User: The target is an Inhibitor I9 domain-containing protein from Trichoderma: MAASSIPTEQHPLSTTPGSEHDQASTTDLIPDRYIVQLQPGIDFIAHQQKVQRLLESSGALGGILPDSSLAAMGMYIVNMPANVANILQADGDVKAMQQDRYLPLESS

The starting binder is a nanobody of 120 residues: QGQLVESGGGLVQPGGSLRLSCADAGSTGTFIVMGWYRQAPGKERELVARIYGDSDISYADFVKGRFTISRDNAKSTLYLQMNSLKPEDTAMYYCAKLIRGRGGSFVDYWGQGTRVTVSA

Co-folded model of the target and the binder:
């Protein structure tokens, strides 16, 4: 699973339910940023509209961040608050979802 | 960099089987997704099967249990076992992967494709 994070206290959303021995998902998480994996065959345009309506109805700031490489794989990145992300994770269009994270960088 | 080389395509009769292979040579960065896509003439490219991370597998609805994706991590090779092939499976089959580079950006790589023709 692709994930990276900023070191923060904000780690309430885990996208790997049922696995409890791996704690790597809580380190370096990027606040309010999630990688979403769509079910095969989902109409992305219709799904985008659903996400937009969810954000609006929740009074939340955010939106889908365009990325052609992710889109080619049926995936996308979304900015949204964790409580809204929990709702989206339960949507039938969504195969899996995880909070994005920063990768360690050796560029010094 | 991140070269993908497909093999195993060919001409097969309806009901037959093929096993596609995708050798992943020279990749750098963190592996995210690897999968098989297909494109028939005049149609849009569509997902066939994919592995996210190390074990999260998805299949398109049209597969209906006929195809199996697998990966041999030791050989860096992705496979697609295709059984009970139908004429509508005729297409160019592409291997693809998504990695996250050193700077955290996503990069997709695609092979040149291998042709599968299902006809009597």
């Amino acid at each position: 699973m692709a994930a990276s994070s900023i070191p923060t206290e904000q780690h309430p959303l885990s996208t790997t339910p049922g696995s409890e021995h791996d704690q790597a998902s809580t380190t370096d998480l990027i606040p309010d940023r999630y990688i979403v994996q769509l079910q095969p065959g989902i109409d992305f345009i219709a799904h985008q509209q659903k996400v937009q309506r969810l954000l609006e109805s929740s009074g939340a700031l955010g939106g889908i961040l365009p990325d052609s490489s992710l889109a080619a794989m049926g995936m996308y990145i979304v900015n949204m608050p964790a409580n809204v992300a929990n709702i989206l994770q339960a949507d039938g269009d969504v195969k899996a979802m995880q909070q994005d994270r920063y990768l360690p960088l050796e560029s010094s | 960099q991140g070269q993908l080389v497909e093999s195993g395509g060919g001409l097969v009769q309806p009901g037959g089987s093929l096993r596609l292979s995708c050798a992943d040579a020279g990749s750098t960065g963190t592996f995210i997704v690897m999968g098989w896509y297909r494109q028939a003439p005049g149609k849009e490219r569509e997902l066939v099967a994919r592995i996210y991370g190390d074990s999260d597998i998805s299949y398109a609805d049209f597969v209906k249990g006929r195809f199996t994706i697998s990966r041999d991590n030791a050989k860096s090779t992705l496979y697609l076992q295709m059984n009970s092939l139908k004429p509508e499976d005729t297409a160019m089959y592409y291997c693809a992967k998504l990695i996250r580079g050193r700077g955290g950006s996503f990069v997709d790589y695609w092979g040149q494709g291998t042709r599968v023709t299902v006809s009597a």

Where do they meet?

Model: The nanobody covers a hydrophobic patch around target L70, M73 and M75. Its CDR2 reaches target Q37, P40 and K95, while CDR3 extends to target S69 and D100. Numbering is sequential along each chain and follows no antibody scheme. All structures and binding changes here come from computational prediction, with nothing measured in the lab.

User: With the start as the reference, how does Y52F+V107K fare?

Model: It ranks about the same, so the reference stays. In CDR2, Y52 lies against target Q37, M75 and Q98 and hydrogen bonds to the last. Phenylalanine loses that bond, keeps the packing and adds target I35. In CDR3, position 107 only grazes target S69 with either side chain. The tyrosine hydroxyl appears dispensable here.

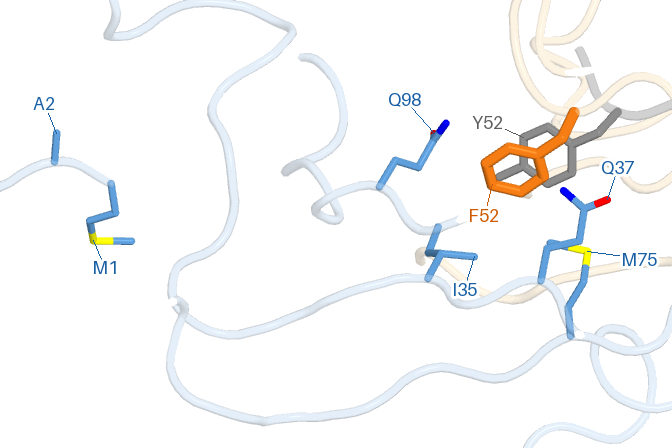
Y52F beside target I35, Q37, M75 and Q98, with the old side chain gray, the new one orange and target residues blue. Only one of the repeated predictions is pictured each time, with dashes for its possible hydrogen bonds; the text goes by what most predictions agree on, which may be fewer bonds.

User: What about Y52Q+L98F?

Model: This candidate is predicted to bind far worse. It has no reliable pose, so its new contacts are unknown. In CDR3, L98 fits against target S69, M73 and M75, where a rigid ring may be too bulky, though the loss of the Y52 ring could also contribute.

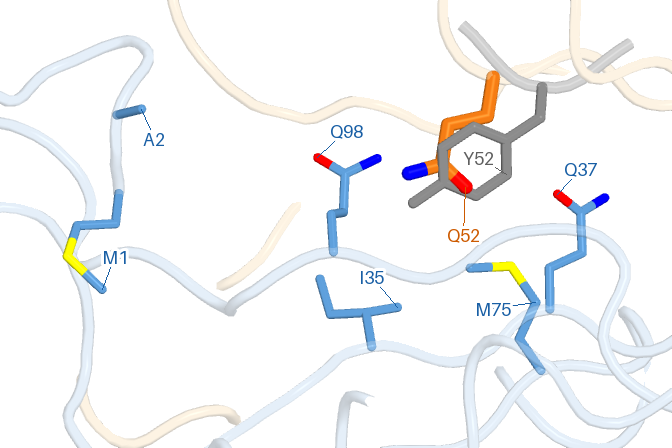
Y52Q with target I35, Q37, M75 and Q98.

User: And I32L+R100V?

Model: It ranks far worse. I32 in CDR1 only brushes target M75, but R100 in CDR3 forms a salt bridge with target D100, hydrogen bonds to the backbone of target R101 and rests on target L103. Valine can make neither polar interaction, a plausible cause, although the candidate's placement is uncertain.

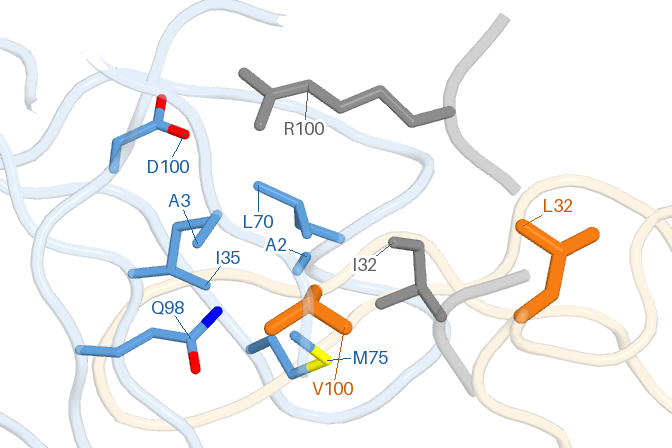
I32L+R100V laid onto the reference pose, near target I35, M75 and D100.

User: How does Y52F+R100I compare?

Model: It is expected to be a far weaker binder, and no dependable pose emerges. Since Y52F was tolerated earlier, suspicion falls on R100I. Isoleucine offers hydrophobic bulk but no charge to pair with target D100.

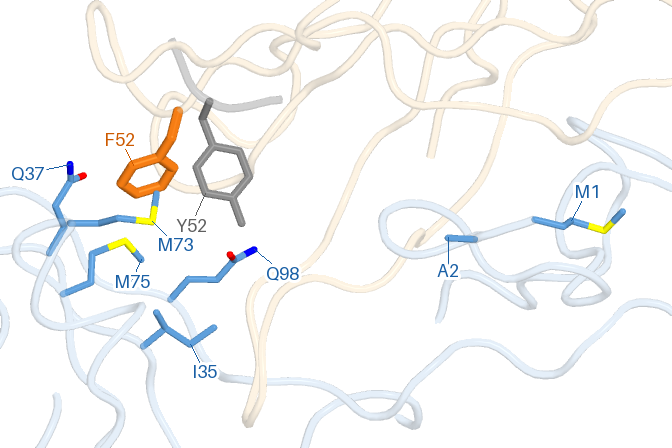
Y52F among target Q37, M73, M75 and Q98.

User: What happens with L98Q+V107N?

Model: Predicted binding is much weaker. The new contacts are unresolved, but glutamine puts a polar amide where L98 meets target M73 and M75. Burying an amide without hydrogen bond partners is costly, which probably matters more than changing the peripheral V107.

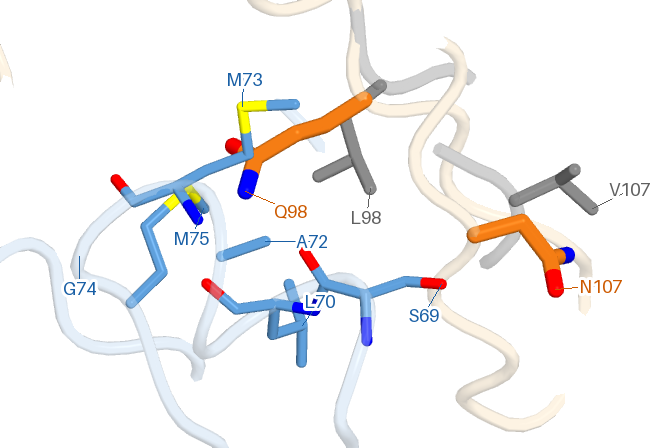
L98Q+V107N overlaid on the reference pose, beside target S69, M73 and M75.

User: What does R50D+Y52F do?

Model: The ranking is essentially unchanged, and neither edit is kept. In CDR2, R50 packs against target Q37 and hydrogen bonds to it and to the backbones of target L38 and M73. The shorter aspartate retains only the bond to target Q37, and binder D108 loses its backbone bond to target S69. Meanwhile F52 gains target A96 and M97, and binder S58 meets target K95, so new packing may offset the lost bonds.

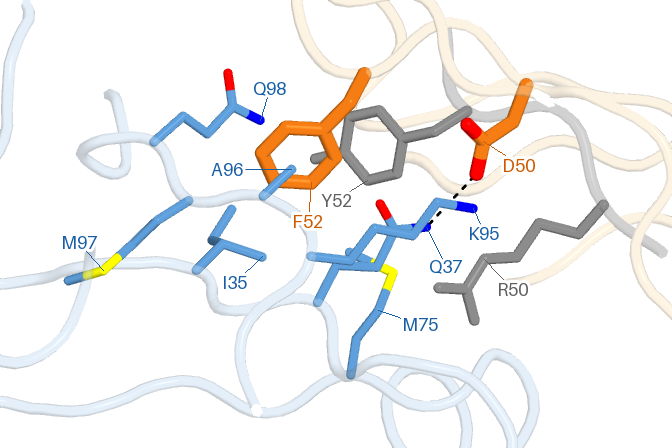
R50D+Y52F with target Q37, M75 and K95 through Q98.

User: How about V33N+Y59R?

Model: That pair ranks far worse and cannot be placed reliably. V33 in CDR1 sits against target M75, while Y59 in CDR2 hardly reaches target P40. Asparagine may suit the methionine surface poorly, but the added charge at 59 cannot be ruled out.

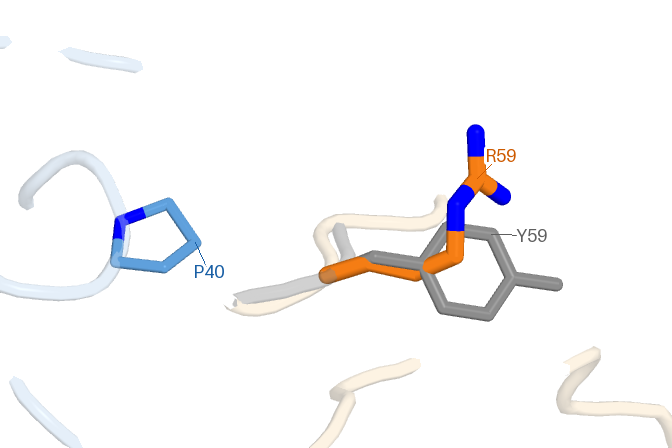
Y59R laid onto the reference pose, near target P40.

User: And G101W+F106V?

Model: It is predicted to bind far more weakly. In CDR3, F106 covers target L70 and I77, while G101 has no lasting contact. Valine may leave that hydrophobic surface uncovered, or tryptophan may distort the loop. Without a trustworthy pose, both remain possible.

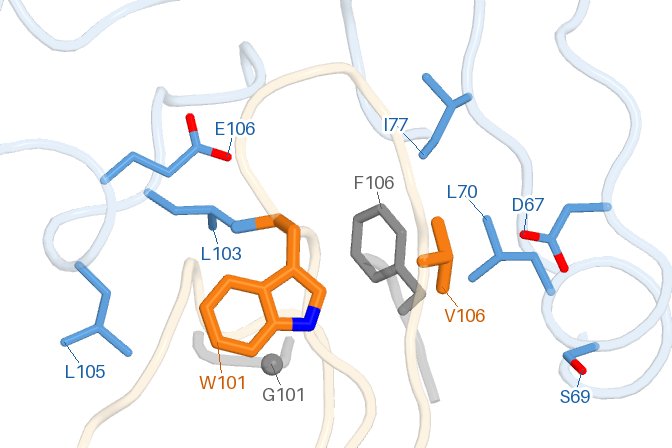
G101W+F106V with target L70, I77, L103 and L105.

User: What is the outcome for R102I+F106I?

Model: It ranks far worse, with its position on the target unsettled. R102 in CDR3 merely skims target L105, making F106I the likelier cause. Isoleucine is hydrophobic too, but may lack the reach and flat face needed at target L70 and I77.

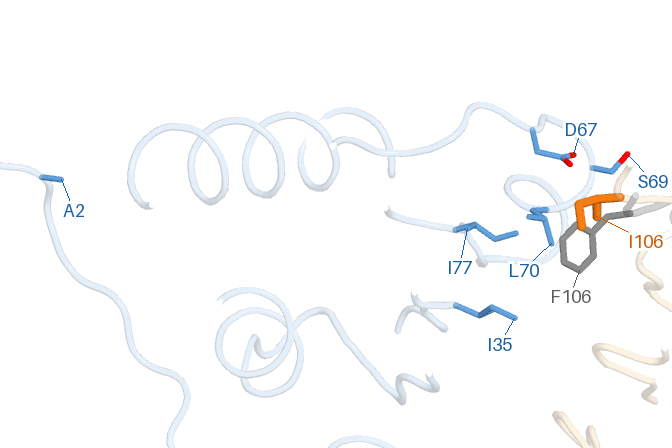
F106I near target D67, S69, L70 and I77.

User: How does A96Y+F106Y do?

Model: A much weaker binder is expected, and its contacts are uncertain. The small A96 at the base of CDR3 touches target M73, so tyrosine could crowd that spot. F106Y also brings a hydroxyl toward a hydrophobic surface. The two effects cannot be separated.

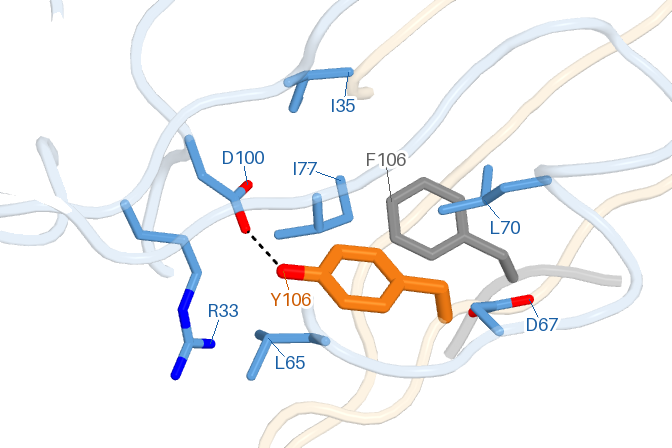
F106Y among target I35, D67, L70 and I77.

User: What about R50F+D108H?

Model: It is predicted to bind far worse, with no clear pose. D108 in CDR3 holds target S69 through both backbone and side chain hydrogen bonds, which histidine may disturb. Phenylalanine at 50 also cannot bond to target Q37, as both arginine and aspartate do.

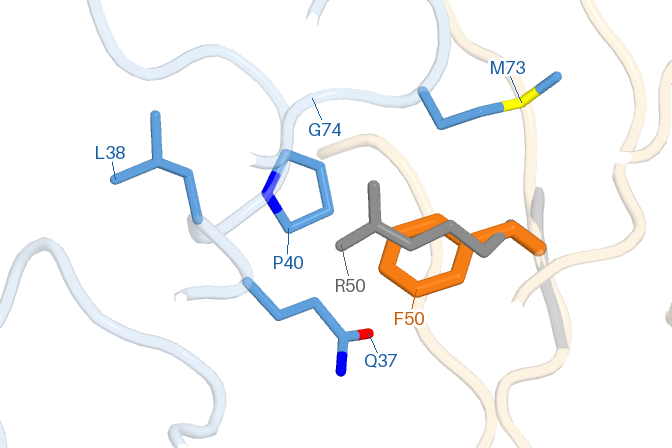
R50F overlaid on the reference pose, by target Q37, L38, P40 and M73.

User: And K97E+F106L?

Model: This candidate ranks far worse and lacks a reliable placement. Leucine may not reproduce the ring's fit on target L70 and I77. K97 has little contact with target M73, but reversing its charge could alter how CDR3 sits.

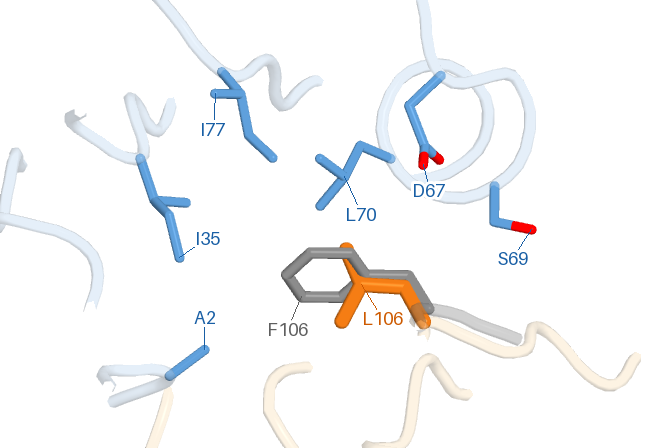
F106L laid onto the reference pose, beside target S69, L70 and I77.

User: Where does G53S+F106Y land?

Model: It ranks worse, and its pose is doubtful. G53 in CDR2 makes no persistent contact, so the hydroxyl near target L70 and I77 is a reasonable suspect, though replacing glycine can strain a loop. The drop is smaller than with A96Y+F106Y, hinting that A96Y carries its own cost.

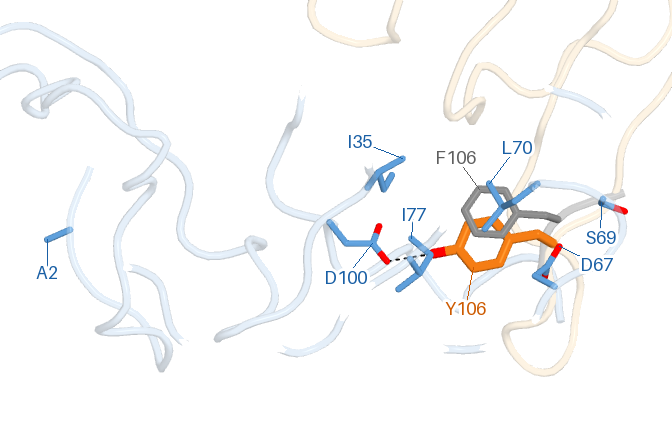
F106Y with target D67, S69, L70 and I77.

User: What comes of R100V+V107Y?

Model: It is predicted to bind far more weakly. No pose is firm enough to show what Y107 does. Replacing R100 has now gone badly alongside three different edits, suggesting that its salt bridge with target D100 matters.

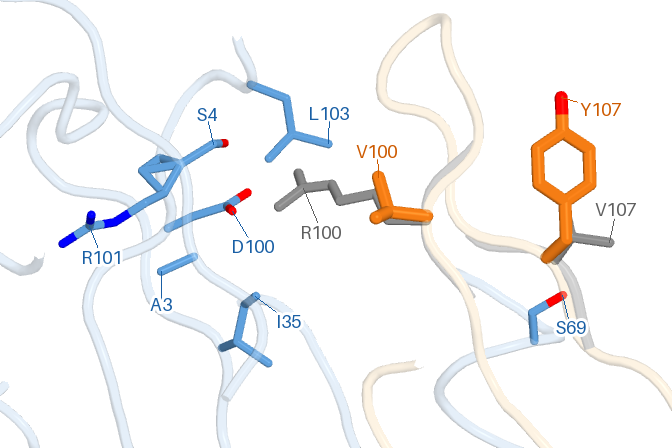
R100V+V107Y overlaid on the reference pose, near target S69, D100, R101 and L103.

User: How about F31I+V33M?

Model: It is predicted to bind better and becomes the reference. Both edits lie in CDR1, where position 31 has no stable target contact before or after. V33 rests on target M75, whereas M33 rests on target M73. Either that shift or an indirect effect of I31 on the loop could explain the gain.

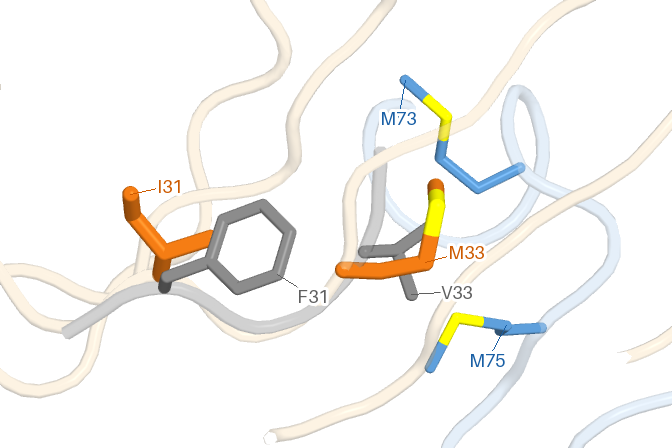
F31I+V33M with target M73 and M75.

User: What does G29S+Y52F do on that background?

Model: It ranks worse, so both edits are dropped. Position 29 in CDR1 makes no steady contact either way. F52 keeps its packing on target M75 and Q98 but loses the hydrogen bond and its contact with target Q37. Because Y52F was tolerated before, the cost may depend on the altered CDR1 or come from G29S.

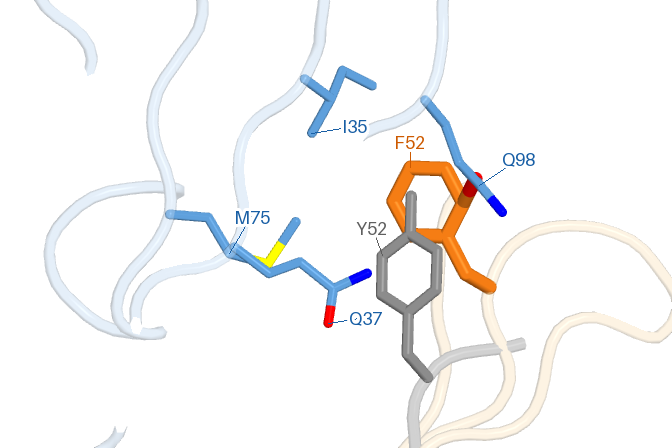
Y52F beside target I35, Q37, M75 and Q98.

User: And S58D+G101T?

Model: This is expected to be a stronger binder, and both edits carry forward. In the reference, S58 in CDR2 only grazes target K95. D58 forms a salt bridge with that lysine and packs against it and target P40. Binder R50 also gains packing on target Q37, while Y52 loses its packing on target Q98. Position 101 just brushes target L103 either way, so the new charge pair is the likelier source of the gain.

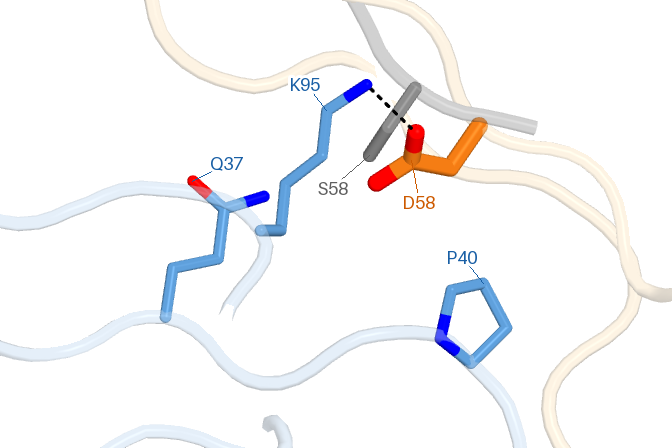
S58D with target Q37, P40 and K95.

User: How does M33V+Y52D compare with that reference?

Model: It is predicted to bind more tightly and takes over as the reference. The restored V33 touches target M73, as M33 did. D52 gives up the tyrosine's packing on target Q37 and M75 and its bond to target Q98, with no steady contact in return. Binder R50 also loses its bond to the target M73 backbone, D58 its contact with target P40, and F106 a contact with target D67. These losses do not explain the improvement.

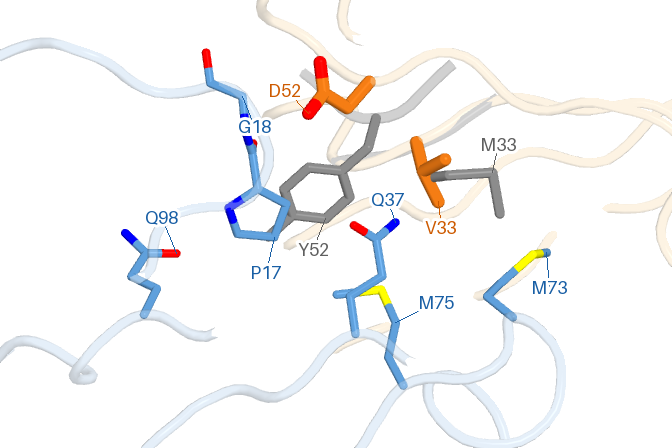
M33V+Y52D near target Q37, M73, M75 and Q98.

User: Which design ranks best overall?

Model: That last candidate, which carries F31I+Y52D+S58D+G101T relative to the start and is predicted to bind far better than it: QGQLVESGGGLVQPGGSLRLSCADAGSTGTIIVMGWYRQAPGKERELVARIDGDSDIDYADFVKGRFTISRDNAKSTLYLQMNSLKPEDTAMYYCAKLIRTRGGSFVDYWGQGTRVTVSA

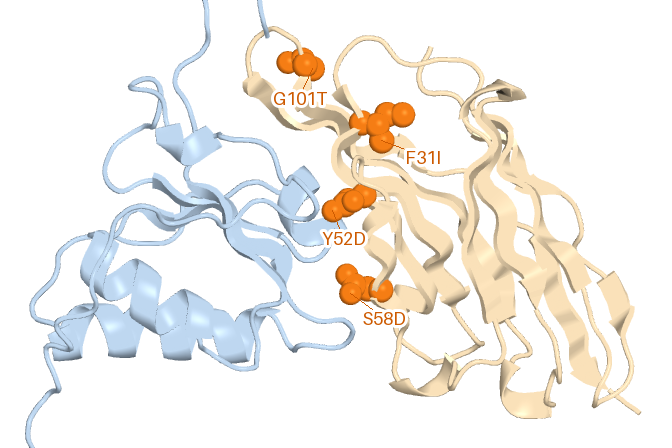
The final complex, with the target pale blue, the binder pale orange and side chains that differ from the start as orange spheres.

User: What does this target want from a binder?

Model: The predictions favor a closely fitted hydrophobic center. Binder V33, A96 and L98 join framework Y37 and W110 around target M73, while I32 meets target M75, L47 meets target P40 and F106 covers target L70. The apparent preferences are a nonpolar side chain at 33, a small one at 96, leucine at 98 and phenylalanine at 106.

Around that center, they favor complementary polar groups: binder D56 and D58 for target K95, binder R100 for target D100, binder D108 for target S69, and a hydrogen bonding residue at 50 near target Q37 and L38. Position 52 needs no aromatic ring in the best design.

Candidates rank worse when they replace R100 or F106, put an amide at 33 or 98, or add a ring at 96 or 98, so those are the changes to avoid. Since the edits all come in pairs, each preference at a single position remains an inference.